Engineer: The target is translation initiation factor eIF-2B subunit gamma-like: MKEGLCFRVSTLGLYIEANKQVSKLLPDLCPEEPLVHSSAQIVSKHLVGVDCLIGPDTQVGEKSSIKHSVIGSSCVVKDRVTLTNCLLMNSVTVEEGSNIQGSVICNNAVIENGADIKDCLVGNGQRIEAKAKRVNEVIVGNDQLMEI

The starting antibody Fv, with each chain numbered sequentially, is: VH: QVQLQQSDAELVKPGASVKISCKASGYDFTDYSIHWVKQKPEQGLEWIGYIWPDDDDTKYNEKFKGKATLTADKSSSTAYMQLNSLTSEDSAVYFCKMGPYYYWGQGTTLTVSS VL: DIVMTQSQKFMSTSLGNRVSVTCKASQNIRRGLAWFQQKPGQSPKTLIYSATRRHSGVPDRFTGSGSGTDFTLTINNVQSEDLAEYFCQQDYGKPHTFGGGTKLEIK

Modelled complex:
């Protein structure tokens, strides 16, 4: 009961908010428009796929691979990060060596060193500890979980 | 419990070479870069460069090209910095650091004197 | 090279006060700034990374703020153990560069 209901409600709310943020980033998108905002800095541009959107003031460090992903504004993606099929909203920090697949990372979240995240939804402001392995989870604040 | 343990202080003559070690523990050594920093009394800190231990990828501050050589030994989880053709200007405390800012070694004092 | 300037080399304060250490970059470095504490005779210790994020184990009385070119480390409720030198570092561009440091003394 708690897990099933909590996931559906939390996932829908976070999904709706993520769609709102992506919509803010997409107004400039057209068949020929740039995929990377001019104020973003990407050190290893050859590792960023043509099917990615990268918002203003976002930093992407050396040897960081980004494919099939949308990254919002003011994010910090450190060196040797792998992002595949992800939505990063705004002001997200991803520390060195983290691997994120198929996930939505909401505003102000911090993914610490070497975390391995697959098919997760990481709520606003959440911190994922270093070397954590998270699969198919909805991660929100403890005070936002339904109490039993 | 991340720890970077550097080799002991060195007293060497001008023109010699020295190799400073930095042994890492508490994490997977190949997952993070190792950076090196020079600190002279009252002159602040200078970034020397980094090495990625998994593929030996290096970057150097141009000021230290030819002076410093960075290497790493994955089997012992140890990074090394060799300083060549030492002069009194190389006398300083040298730090290794995990990544751009995560954890610092204790420092190795190098004294170059005639 | 990106120049990092800490205009105040020395600051004095009393226990319990609030102090602000400033750092200015010669160009827009976004949020690519860290703060370190170095106590006398010790190696540096990381306080803040990415301009505003506290490193593990750092008391919440240390806060970082700013982006772009102007950055501030604020120490609330200064304690006797805060006697140290404070440095900023940018990791936005290479070579990484450091501010000249600010020494905090407690009267």
């Amino acid at each position: 009961m708690k897990e099933g209901l909590c996931f559906r409600v939390s996932t829908l709310g976070l999904y709706i908010e993520a769609n709102k943020q992506v919509s803010k980033l997409l107004p400039d998108l057209c068949p020929e428009e740039p995929l990377v905002h001019s104020s973003a800095q990407i050190v290893s541009k050859h590792l960023v796929g043509v099917d990615c959107l990268i918002g203003p003031d976002t930093q992407v460090g050396e040897k960081s691979s980004i494919k099939h992903s949308v990254i919002g504004s003011s994010c910090v993606v450190k060196d040797r990060v792998t992002l595949t099929n992800c939505l990063l909203m705004n002001s997200v920090t991803v520390e060195e060596g983290s691997n994120i697949q198929g996930s939505v990372i909401c505003n102000n979240a911090v993914i610490e060193n070497g975390a391995d995240i697959k098919d997760c939804l990481v709520g606003n402001g959440q911190r994922i500890e270093a070397k954590a392995k998270r699969v198919n989870e909805v991660i929100v604040g403890n005070d936002q979980l339904m109490e039993i | 419990q991340v720890q970077l343990q550097q080799s002991d202080a060195e007293l060497v003559k001008p023109g010699a070479s020295v190799k400073i070690s930095c042994k890492a523990s508490g994490y997977d050594f190949t997952d993070y870069s190792i950076h090196w920093v020079k600190q002279k009394p009252e002159q602040g800190l200078e970034w020397i460069g980094y090495i990625w231990p998994d593929d030996d990828d290096t970057k150097y501050n141009e000021k230290f090209k030819g002076k410093a050589t960075l290497t790493a030994d994955k089997s012992s989880s140890t990074a090394y910095m060799q300083l060549n053709s030492l002069t009194s200007e190389d006398s300083a405390v040298y730090f290794c650091k995990m990544g751009p800012y995560y954890y610092w070694g204790q420092g190795t004092t190098l004294t170059v004197s005639s | 090279d990106i120049v990092m300037t800490q205009s105040q080399k020395f600051m004095s304060t009393s226990l319990g006060n609030r102090v602000s250490v400033t750092c200015k970059a010669s160009q827009n470095i976004r949020r690519g700034l860290a703060w370190f504490q170095q106590k006398p005779g010790q190696s540096p210790k990381t306080l803040i990374y990415s301009a505003t994020r506290r490193h593990s184990g750092v008391p919440d009385r240390f806060t970082g703020s700013g982006s772009g070119t102007d950055f501030t480390l604020t120490i609330n409720n200064v304690q006797s153990e805060d006697l140290a030198e404070y440095f900023c570092q940018q990791d936005y561009g290479k070579p990484h560069t450091f501010g000249g440091g600010t020494k905090l003394e407690i009267k």

Analyst: Every structure and binding outcome here is a computed prediction, not a measurement.

Engineer: Heavy-chain Tyr102 contacts target Glu95 and Asn113, while light-chain Arg53 contacts Val110 and the Ser91 and Asn108 backbones. Which way does Y102D/R53T move binding?

Analyst: Sharply downward in the prediction, with no reliable pose. Aspartate may repel Glu95, but neither change is isolated.

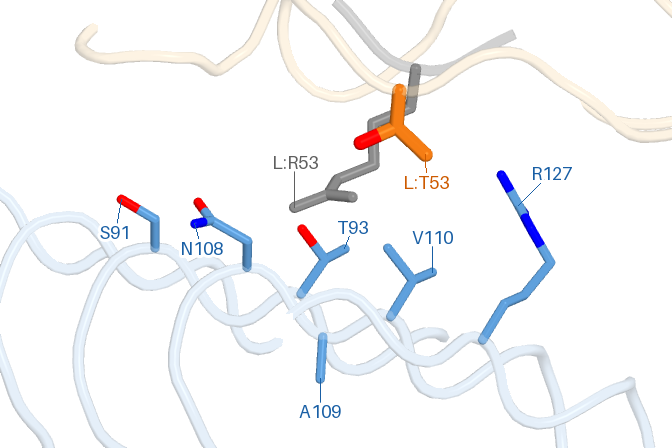
Light-chain R53T (old side chain gray, new orange) is shown with target Ser91, Asn108 and Val110 (blue). The close-ups each come from a single predicted structure, whose polar contacts are dashed; the text goes by what most predictions agree on, which may be fewer bonds.

Engineer: In CDR-H3, heavy-chain Tyr101 rests against target Lys78 and hydrogen-bonds to Glu95. Does Y101W impair binding?

Analyst: Yes, predicted binding is severely impaired, and the placement is uncertain. Tryptophan may be too bulky here, and it lacks tyrosine's hydroxyl.

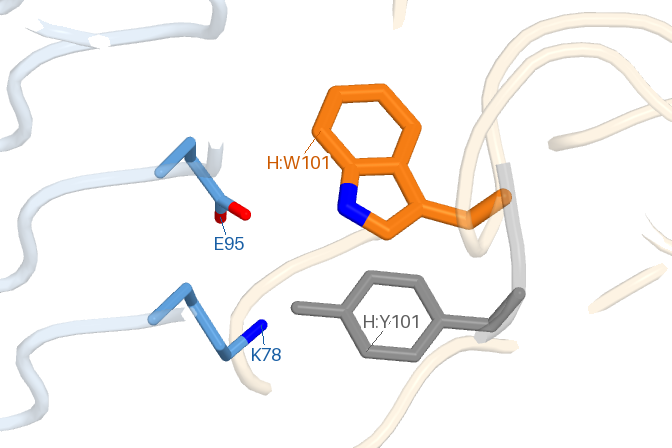
Heavy-chain Y101W is shown with target Lys78 and Glu95.

Engineer: In CDR-L1, light-chain Arg30 salt-bridges target Asp57 and contacts Ser39 and Gln59; light-chain Gly32 grazes Gln59. Is R30Y/G32Q a help, a hindrance or neither?

Analyst: A predicted help, and it becomes the baseline. Tyr30 lies against Asp57 and Gln59, and Gln32 reaches target Val76. Added packing, with new hydrogen bonds elsewhere, may outweigh the lost salt bridge.

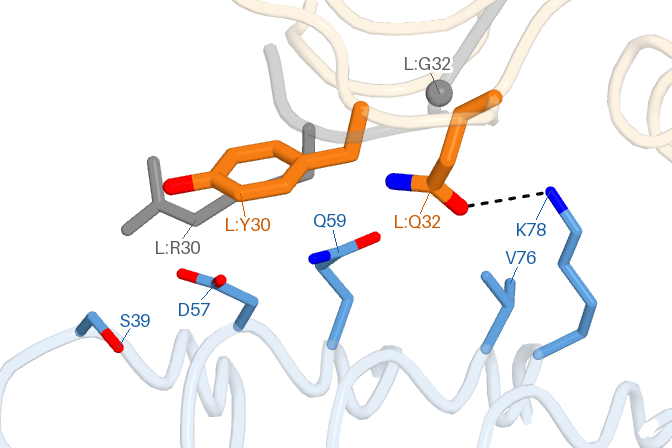
Light-chain R30Y/G32Q is shown with target Asp57, Gln59 and Val76.

Engineer: Heavy-chain Tyr32 hydrogen-bonds to target Asn113 and Gly114, and its neighbor Ser33 to Glu96; light-chain Gly93 has no lasting contact. Where does binding go with heavy-chain Y32F/S33T plus light-chain G93K?

Analyst: Upward: predicted binding improves, and all three are kept. The pose shifts, and Phe32 meets target Asn113, Ala130 and Lys131, while Thr33 and Lys93 only brush the target. Phenylalanine may suit that patch's nonpolar atoms, though the credit cannot be divided.

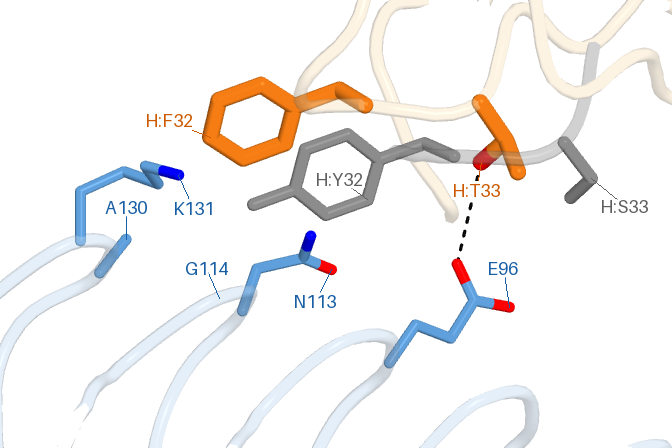
Heavy-chain Y32F/S33T is shown with target Glu96, Asn113, Ala130 and Lys131.

Engineer: In CDR-H2, heavy-chain Trp52 lies against target Arg80 and Glu96. Does W52Q impair binding?

Analyst: Yes, the predicted loss is large, and no dependable pose emerges. Glutamine probably cannot replace the broad ring against Arg80.

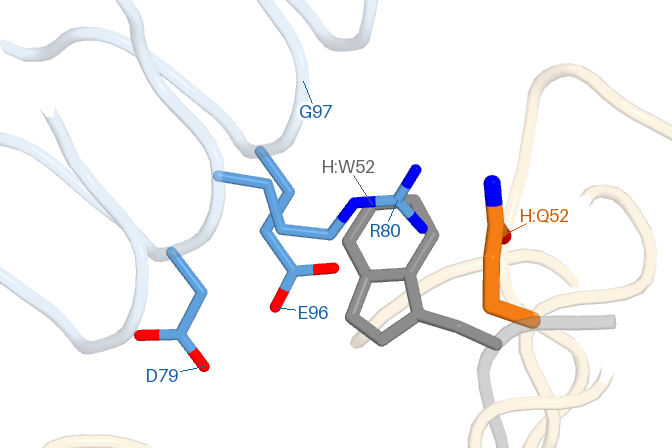
Heavy-chain W52Q is shown with target Arg80 and Glu96.

Engineer: Heavy-chain Tyr101 hydrogen-bonds to target Glu95, light-chain Gln32 contacts Val76 and Thr93, and light-chain Asp91 pairs with Lys78. What is the verdict on Y101L/Q32F/D91N?

Analyst: A major predicted hindrance. Each change removes a polar group or charge in use, but without a trustworthy pose the cause stays open.

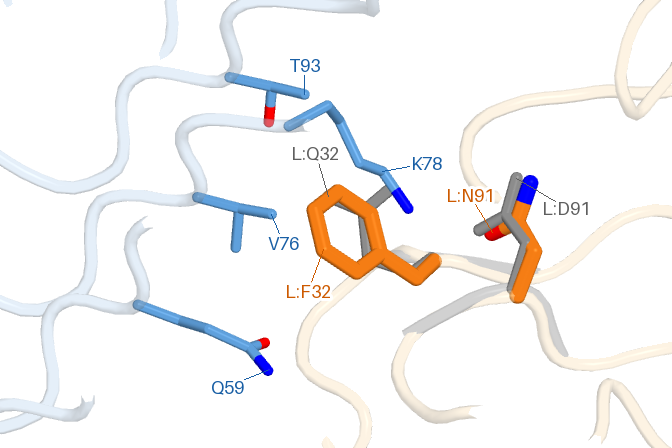
Light-chain Q32F/D91N is laid onto the earlier pose, with target Val76, Lys78 and Thr93.

Engineer: Heavy-chain Thr33 grazes target Glu96, and heavy-chain Tyr101 still bonds to Glu95. Which direction does T33Q/Y101V take?

Analyst: Downward: predicted binding deteriorates greatly, leaving no settled pose. Losing the Glu95 bond may matter, as may crowding by glutamine.

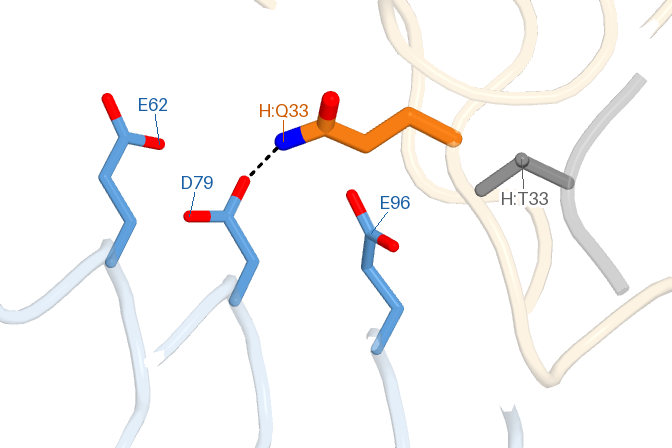
Heavy-chain T33Q is shown with target Glu62, Asp79 and Glu96.

Engineer: Light-chain framework Tyr49 hydrogen-bonds to target Glu112 and Arg127; His55 in CDR-L2 has no regular partner. Does Y49N/H55F impair binding?

Analyst: No, it improves predicted binding, and both join the baseline. Asn49 keeps those bonds with less bulk, and Phe55 makes no consistent contact. CDR-H3 gains packing against target Glu95 and Ala130, so the benefit may be indirect.

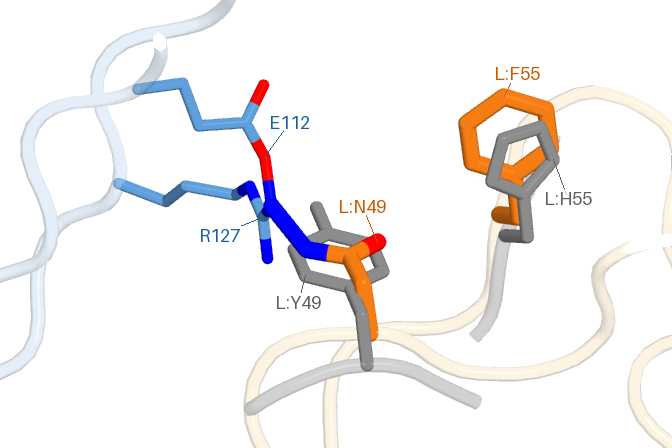
Light-chain Y49N/H55F is shown with target Glu112 and Arg127.

Engineer: Heavy-chain Asp55 salt-bridges target Arg80, while light-chain Arg53 sits against the like-charged Arg127. Does D55Q/R53M help or hinder?

Analyst: It strongly hinders predicted binding. In a shifted pose, Gln55 hydrogen-bonds to target Lys63 and Met53 meets Val110. Losing the Arg80 bridge may cost more than easing the repulsion gains.

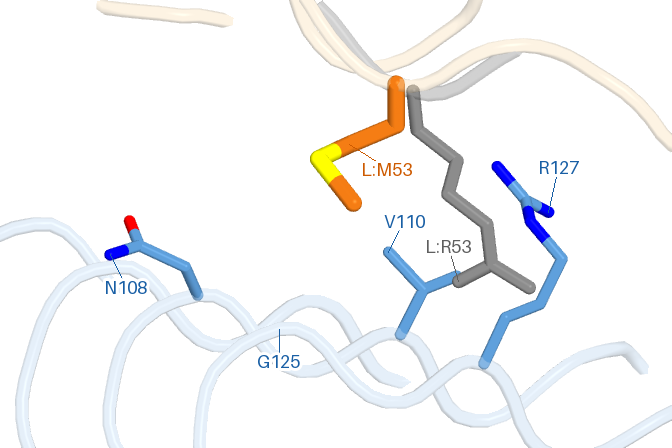
Light-chain R53M is shown with target Val110 and Arg127, the old binder laid onto the new pose.

Engineer: In CDR-L3, light-chain Tyr92 hydrogen-bonds to target Gln59 and leans on it and Val76. Which way does Y92L move binding?

Analyst: Sharply upward in the prediction, making this the baseline. Leu92 keeps the Val76 contact, while light-chain Tyr30 and Lys93 gain hydrogen bonds to Gln59. The smaller, nonpolar leucine probably suits valine and leaves its neighbors room.

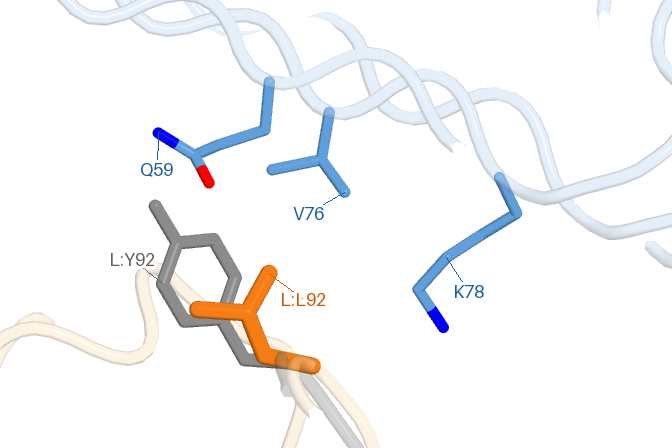
Light-chain Y92L is shown with target Gln59, Val76 and Lys78.

Engineer: Heavy-chain Tyr102 rests on target Asn113 and Ala130; light-chain Ser50 skims Glu95 and Val110. Does Y102K/S50L impair binding?

Analyst: No, predicted binding is about the same, so the baseline stays. Lys102 only grazes Ala130, while Leu50 settles against Val110. Lost and gained packing may cancel.

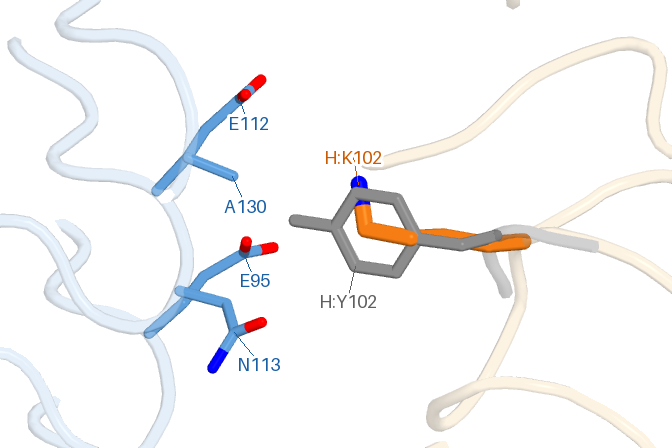
Heavy-chain Y102K is shown with target Glu95, Asn113 and Ala130.

Engineer: Heavy-chain Phe32 touches target Asn113, Ala130 and Lys131, and heavy-chain Lys59 salt-bridges Glu62. Is F32Y/K59R a help or a hindrance?

Analyst: Neither, really, by prediction, and it is not kept. Tyr32 retains Asn113 and Lys131; Arg59 retains the bridge but approaches the positive target Lys63. These conservative changes seem to preserve the main chemistry.

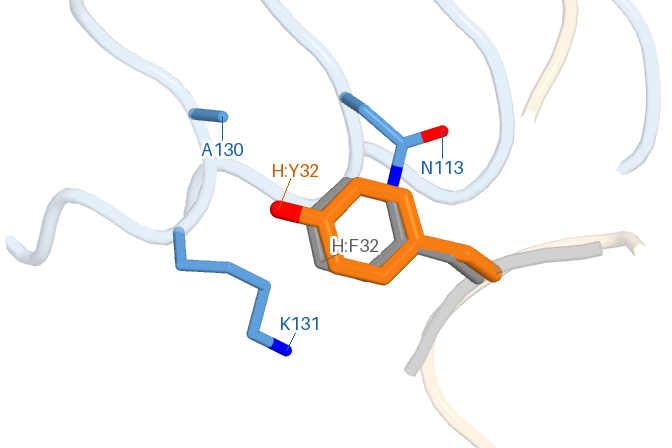
Heavy-chain F32Y is shown with target Asn113, Ala130 and Lys131.

Engineer: Heavy-chain Trp52, Asp55 and Asp57 all engage target Arg80, with Trp52 also touching Glu96 and Asp57 bridging Lys63. Where does W52P/D55A/D57S send binding?

Analyst: Steeply downward in the prediction. Pro52 still touches Arg80 and Ser57 hydrogen-bonds to Lys63, but Ala55 disengages, and even heavy-chain Asp54 loses its Arg80 bridge. Stripping the ring and acids from around that arginine is the likely cause.

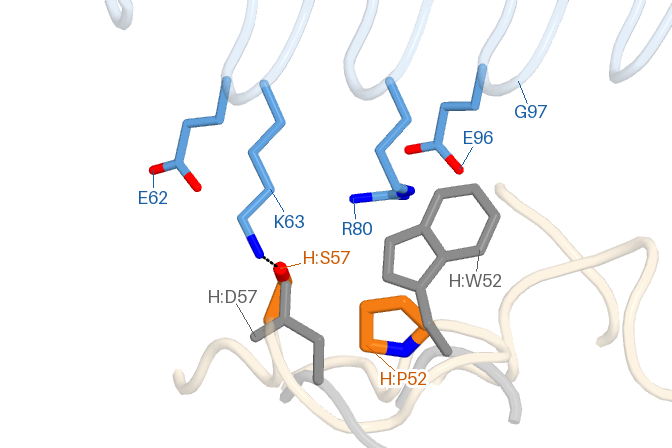
Heavy-chain W52P/D57S is shown with target Lys63, Arg80 and Glu96.

Engineer: Light-chain Asp91 holds target Lys78 through a salt bridge and a backbone hydrogen bond. Does D91S impair binding?

Analyst: No, predicted binding is essentially intact, though the baseline keeps aspartate. Ser91 preserves the backbone bond, suggesting the charge is dispensable here.

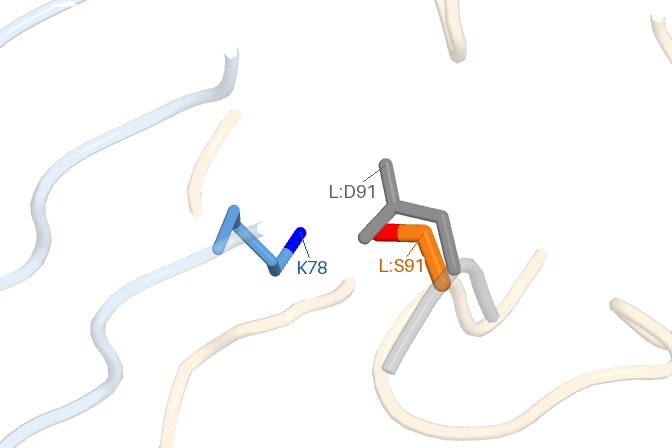
Light-chain D91S is shown with target Lys78.

Engineer: Heavy-chain Tyr101 now only skims target Glu95 and Glu112, and light-chain Ser50 brushes Glu95 and Val110. What is the verdict on Y101T/S50I?

Analyst: Neither help nor hindrance is predicted, and the baseline stands. Thr101 has no stable contact, while Ile50 meets Val110. Tyrosine may matter less now that its Glu95 bond is gone, or isoleucine may compensate.

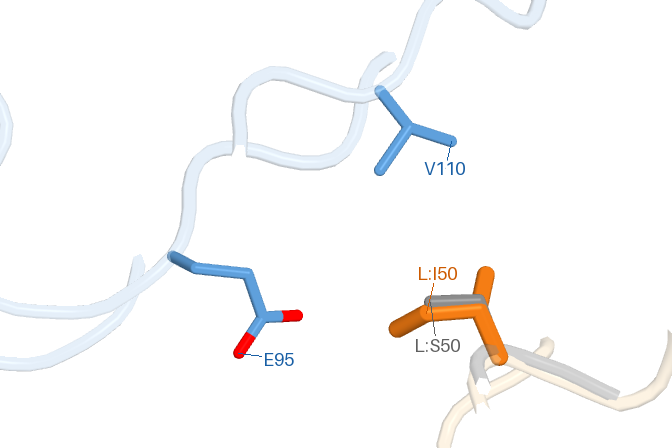
Light-chain S50I is shown with target Glu95 and Val110.

Engineer: Which variant is best overall?

Analyst: The one carrying heavy-chain Y32F/S33T and light-chain R30Y/G32Q/Y49N/H55F/Y92L/G93K. It is predicted to bind far better than the start, with a confidently modeled interface: VH: QVQLQQSDAELVKPGASVKISCKASGYDFTDFTIHWVKQKPEQGLEWIGYIWPDDDDTKYNEKFKGKATLTADKSSSTAYMQLNSLTSEDSAVYFCKMGPYYYWGQGTTLTVSS VL: DIVMTQSQKFMSTSLGNRVSVTCKASQNIYRQLAWFQQKPGQSPKTLINSATRRFSGVPDRFTGSGSGTDFTLTINNVQSEDLAEYFCQQDLKKPHTFGGGTKLEIK

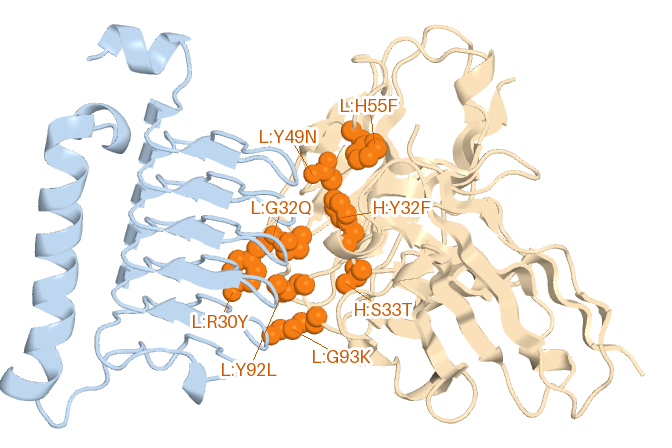
The final complex shows the target in pale blue and the binder in pale orange, with changed side chains as orange spheres.

Engineer: What does this target want from a binder?

Analyst: The predictions favor a broad aromatic ring at heavy-chain 52 and acids at 54, 55 and 57, surrounding target Arg80 and reaching Lys63. Heavy-chain 32 suits an aromatic beside target Asn113 and Lys131, and heavy-chain 59 a positive charge facing Glu62.

On the light chain, they favor Tyr30, Gln32 and especially Leu92 around target Val76, with hydrogen bonds to Gln59 from light-chain Tyr30 and Lys93. Light-chain 91 takes aspartate or serine, both keeping the backbone bond to target Lys78.

They argue against stripping CDR-H2 of its ring or acids, and against replacing the heavy-chain tyrosines at 101 and 102 while those hydrogen-bond to target Glu95, although much of that evidence comes from combined changes.